# A minibinder at the sheet edge of an electron transfer flavoprotein domain

The starting design was a 64-residue minibinder that laid a strand and a helix against its target, an electron transfer flavoprotein alpha/beta-subunit N-terminal domain-containing protein from Agaricomycetes. None of these binders was made or assayed; all structures and binding effects are predictions.

Target sequence: MRLLVPVKRCVDYTVKIRVNPSQTGIDTKVKHSMNPFDEIAVEEAVRLREKHKDKIENIKLVSIGPKATSETIRAGLALGADEGVHVEIGEEDPQAEPLGVAKALAAIIKKDTAGVDLVIMGKQAIDGDNGMTGQMLAGLMGWGQATFASKVELLDGDKEVKVTREVDGGLEEMKVRLPAIITTDLRCVT

Starting binder: GVEDFLASFAEFLEEFIEENGISSATFSVYFREALYDPDDDDDDDDDDREIKVKTYTVTASPPQ

The binder's first strand paired with a target strand, the backbones of T26, S28, Y30 and R32 hydrogen-bonding to those of target E88, H86, G84 and D82, respectively. Alongside, the binder's helix rested F5, F9, F12 and F16 against the target helix bearing K103, A104, A107, I108 and K111.

Each candidate was compared with its parent, the best design up to that point. All swaps were in the binder, and target residues are identified as such.

## The helix end and adjoining loop

E19Q removed the charge from a helix residue that formed a salt bridge with target K103. The predicted grip neither tightened nor loosened, and the parent was kept. Q19 could not be placed reliably, but the result suggests that the bridge was dispensable.

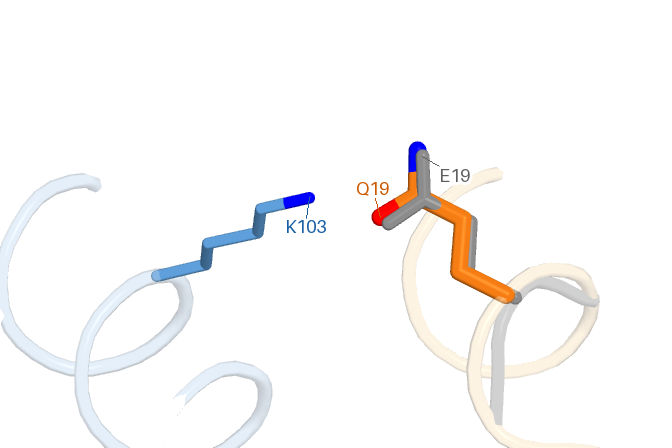
E19Q beside target K103, with the old side chain in gray, the new in orange and the target residue in blue. Each close-up shows one of several predicted models, with close polar atoms joined by dashes; the text goes by what most predictions agree on, which may be fewer bonds.

S23R replaced a loop serine that hydrogen-bonded to target D93 through both backbone and side chain. Computed affinity improved, and this candidate became the parent. R23 only grazed target D93, while F16 lost touch with target A104 and the E19 salt bridge opened, so the contacts do not explain the gain.

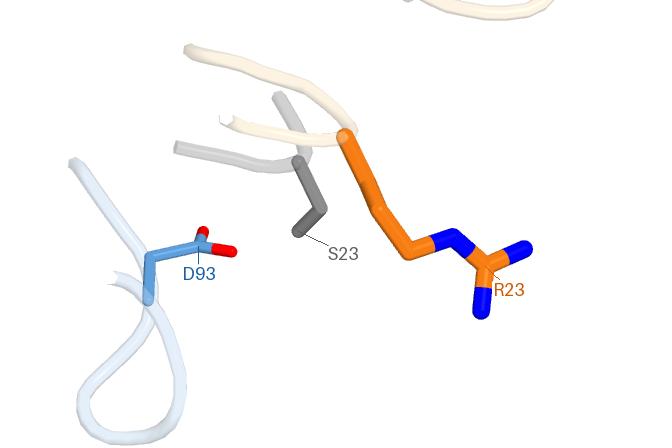
S23R next to target D93.

## The paired strand and the helix face

I22P/Y30F/D45P altered a loop residue lying on target I89 and D93, a strand tyrosine against target I73, R74, L77 and G84, and a loop aspartate with no lasting target contact. The swaps seemed to do nothing for predicted binding and were dropped. P22 kept the same partners, and P45 stayed free. F30 retained its backbone bond and exchanged target L77 for target S70 and H86, perhaps an even trade.

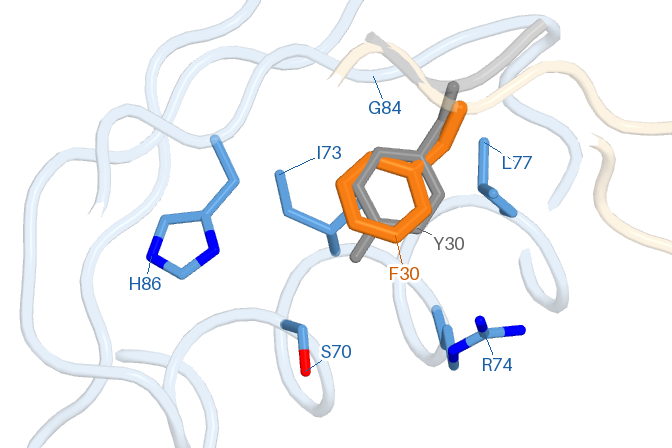
Y30F among target S70, I73, R74, L77, G84 and H86.

In F9Q/S28P/D48T, the original F9 touched target V87, A107, I108 and K111, S28 paired with target H86, and loop residue D48 had no steady partner on the target. Modelled binding deteriorated, and the parent stayed. No reliable pose emerged. Proline lacks the amide hydrogen used in strand pairing, making S28P a plausible but unproven cause.

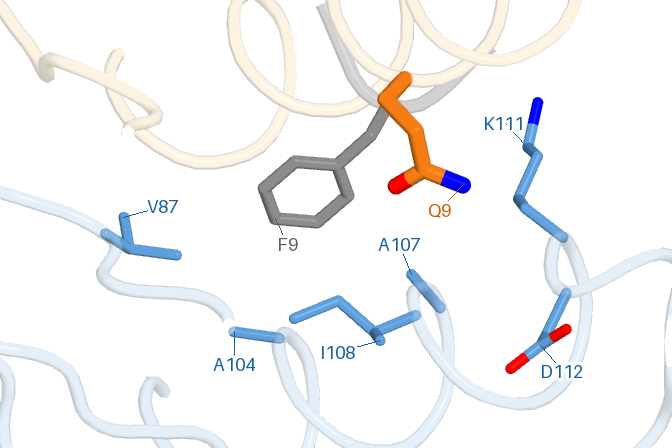
F9Q with target V87, A104, A107, I108, K111 and D112.

I22P alone revisited the loop contact with target I89 and D93. The computed grip was essentially unchanged, and the swap was set aside. Proline met both residues, apparently an adequate nonpolar substitute for isoleucine.

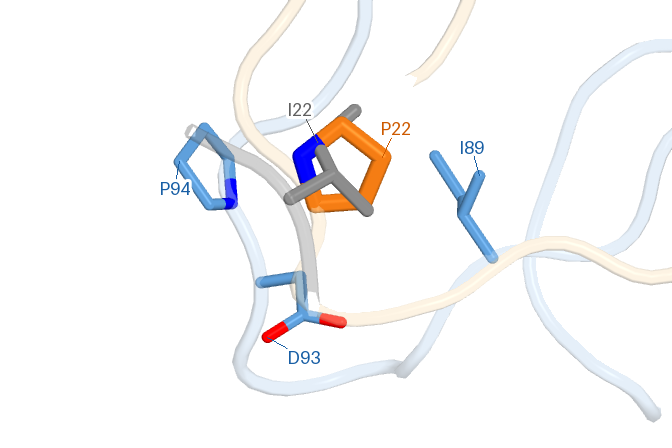
I22P near target I89, D93 and P94.

F9Q alone replaced the helix ring lying against target V87, A107, I108 and K111. Predicted affinity held steady, leaving the parent in place. Q9 touched target I108 and hydrogen-bonded to its backbone, while E11 gained a salt bridge to target K111. These polar contacts may have offset the lost packing, and the result strengthens the suspicion against S28P.

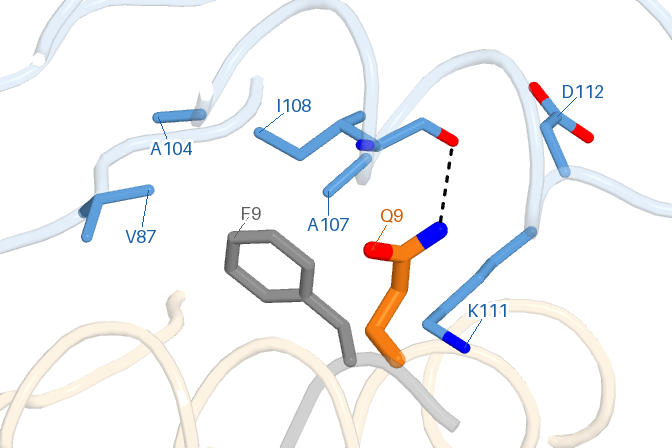
F9Q amid target V87, A104, A107, I108, K111 and D112.

I22P/F27V/S28I combined the loop swap beside target I89 and D93 with swaps in the strand, where F27 touched target V87 and S28 paired with target H86. The combination was predicted to help and became the parent. P22 kept its partners, V27 only skimmed the target strand, and I28 added packing against target E88 to its backbone bond. In the helix, F12 reached target V87 and F9 shifted to target V85. Since I22P alone had been neutral, the strand swaps probably mattered, perhaps because β-branched residues favor an extended backbone.

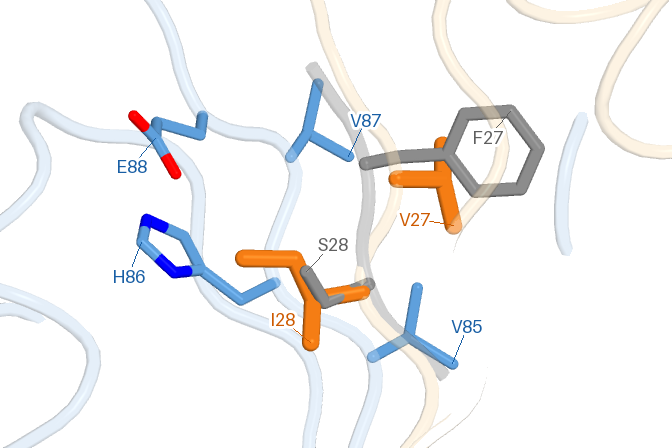
S28I and F27V opposite target V85, H86, V87 and E88.

F16M changed a helix residue nestled among target I64, V87, I89 and A104. Predicted binding deteriorated sharply, and the swap was discarded. The new contacts could not be modelled with confidence; a flexible methionine probably filled this hydrophobic site less well than a broad, rigid ring.

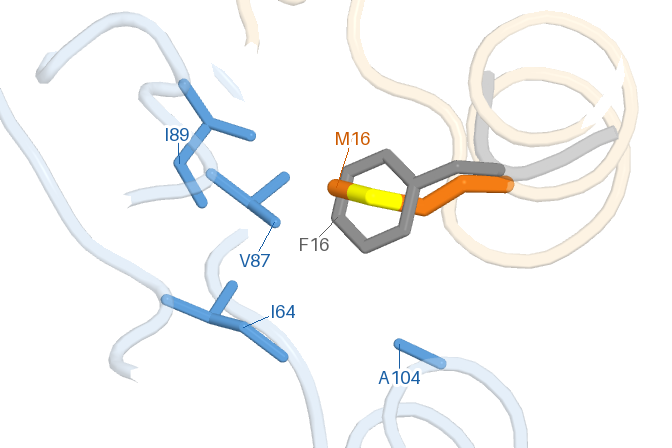
F16M among target I64, V87, I89 and A104.

## The strand's flanks and the acidic loop

I28L/F31Y/V53D changed strand residues that touched target E88, E83 and L77, respectively. The modelled grip loosened, and the parent was retained. L28 and Y31 preserved their contacts, but D53 left target L77 and only brushed target R74. Replacing a hydrophobic contact with a charge may have been costly, as may losing β-branching at position 28; neither was isolated.

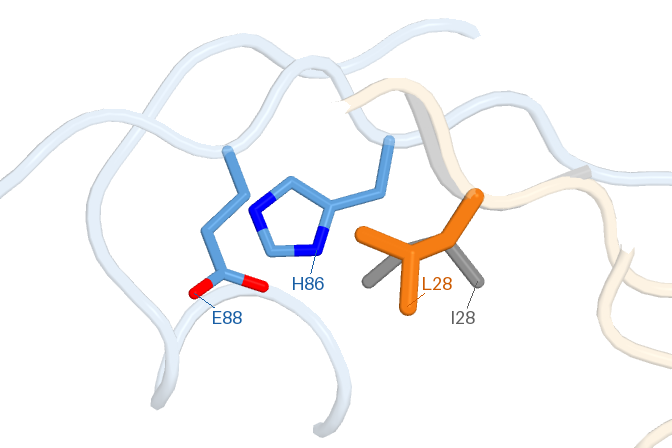
I28L beside target H86 and E88.

D47G removed an acidic loop side chain that had no persistent target contact. Computed affinity stayed level, and the swap was not kept. G47 also remained clear of the target. R32 gained a hydrogen bond to the backbone of target A81 and a salt bridge with target D82, without evident benefit.

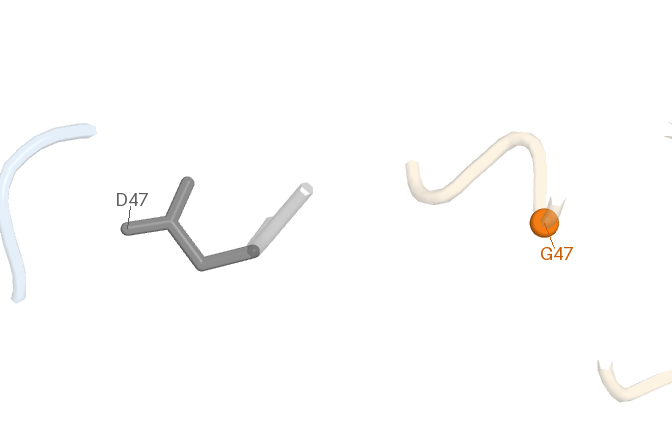
D47G, with the old binder overlaid on the new pose and no target residue close enough to draw.

S8G/E19D/Y30F involved a serine grazing target K111, a glutamate again bridged to target K103, and the tyrosine on target I73, R74, L77 and G84. The swaps appeared to make no difference to predicted binding and were dropped. G8 and D19 scarcely reached their partners, while F30 added target S70 and H86. Gains and losses may have cancelled, or each may have been negligible.

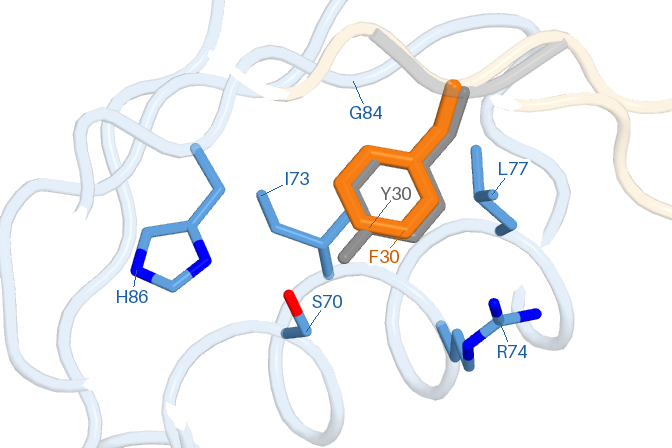
Y30F with target S70, I73, R74, L77, G84 and H86.

F31L replaced a strand ring resting on target E83. Modelled binding remained comparable, so the parent stood. Leucine made the same contact, suggesting that aromaticity was unnecessary here.

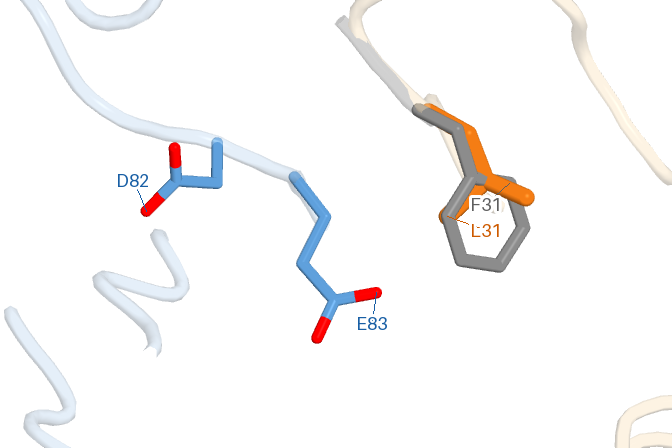
F31L near target D82 and E83.

## Across the helix and both strands

F5Y/V29L/Y30F changed a helix residue that by now had no steady target contact, a valine just reaching target G84, and the tyrosine on target I73, R74, L77 and G84. The predicted grip tightened, and all three swaps were carried forward. Y5 hydrogen-bonded to target K60, L29 settled against target V85, and F30 again traded target L77 for target S70 and H86. Earlier candidates containing Y30F had been neutral, which points toward the new hydroxyl or the longer leucine, though the credit cannot be divided.

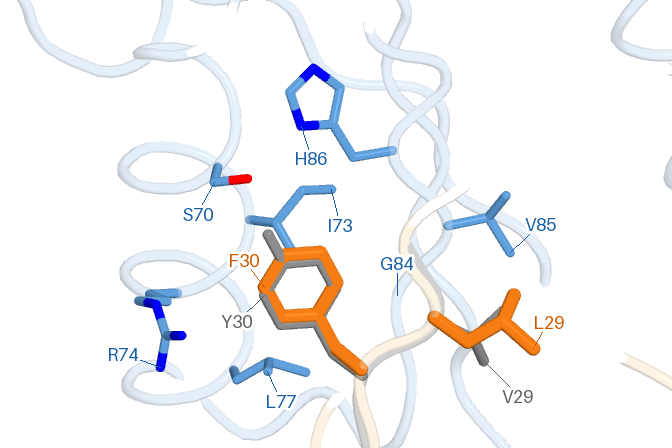
Y30F and V29L with target S70, I73, R74, L77, G84, V85 and H86.

A60V enlarged a second-strand residue with no regular target contact. Computed affinity improved, giving a new parent. V60 also lay outside the interface, although R32 regained contact with target L77. The contacts explain little; valine may have steadied the binder's own sheet.

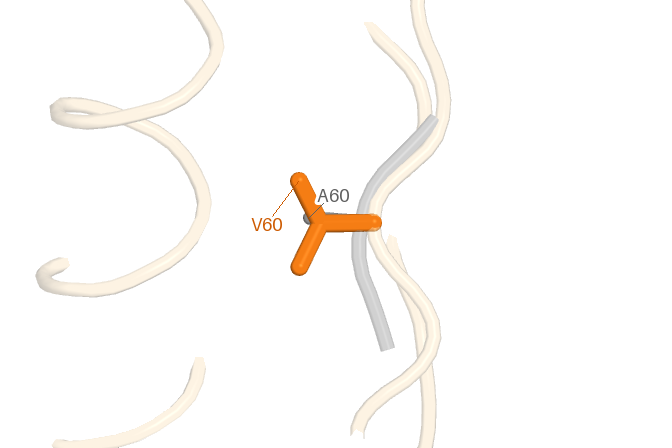
A60V, with no target residue near enough to be drawn.

E19W/I28Y/F30H replaced the glutamate bridged to target K103, the isoleucine now lying on target H86, and the ring contacting target S70, I73, R74, L77, G84 and H86. The swaps were predicted to hurt and were discarded. W19 lay across target K103, A104 and A107, and Y28 hydrogen-bonded to target E88. H30 hydrogen-bonded to target S70 but lost target R74, L77 and H86. The new bonds may not have repaid that lost packing, although any of the swaps could have contributed.

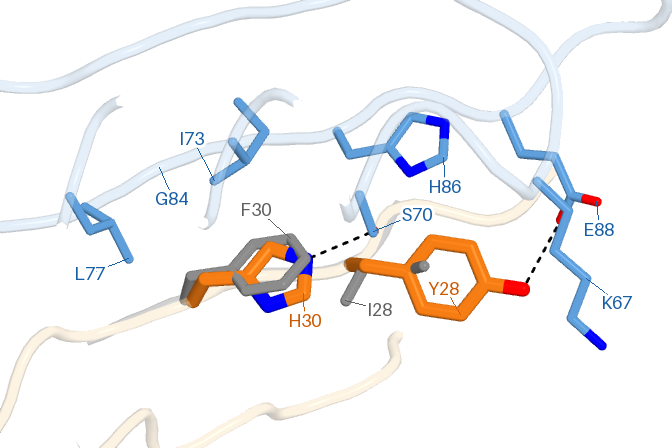
F30H and I28Y with target K67, S70, I73, L77, G84, H86 and E88.

T26L replaced a strand threonine whose backbone paired with target E88. Predicted binding deteriorated greatly, and the parent was kept. L26 preserved the pairing and added packing on target E88, while helix contacts around target K111 rearranged. These changes do not account for so large a loss; threonine's β-branching or hydroxyl may have helped shape the strand.

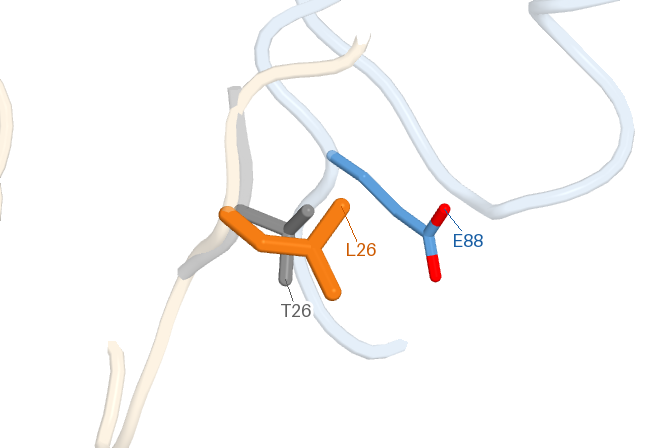
T26L opposite target E88.

## The assembled interface

The best design was the A60V candidate, which carried F5Y/I22P/S23R/F27V/S28I/V29L/Y30F/A60V. It was predicted to bind far better than the starting design, with a confidently modelled interface.

Final binder: GVEDYLASFAEFLEEFIEENGPRSATVILFFREALYDPDDDDDDDDDDREIKVKTYTVTVSPPQ

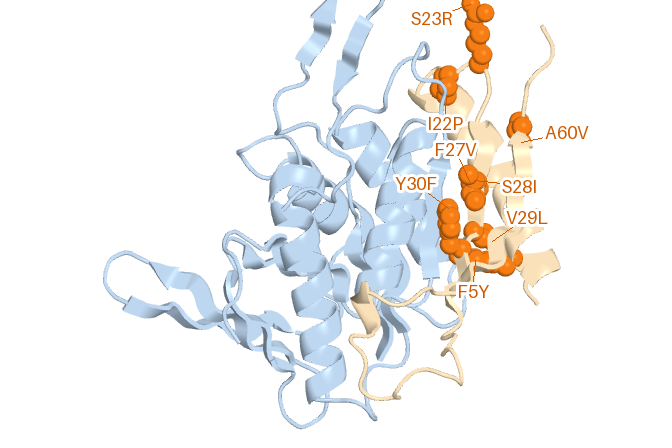
The final complex, with the target in pale blue, the binder in pale orange and side chains that differ from the start as orange spheres.

The predictions favored a binder strand whose positions 26, 28, 30 and 32 paired with the target backbone from E88 to D82. The preferred strand had β-branched residues at 26 to 28, leucine at 29 against target V85, and phenylalanine at 30 between the target's strand and its S70–L77 helical stretch. Nonpolar I51 and V53 covered target L77. On the binder's helix, the predictions favored a large hydrophobic ring at 16, accompanied by F12, which was never varied, and by Y5 reaching target K60. R23 and V60 each helped despite little or no direct contact.

Positions 9, 19, 22, 31 and 47 tolerated the single swaps tried there. The predictions weighed most heavily against methionine at 16 and leucine at 26. With less certainty, because they appeared only in combinations, they also argued against proline in the paired strand, histidine at 30 and aspartate at 53.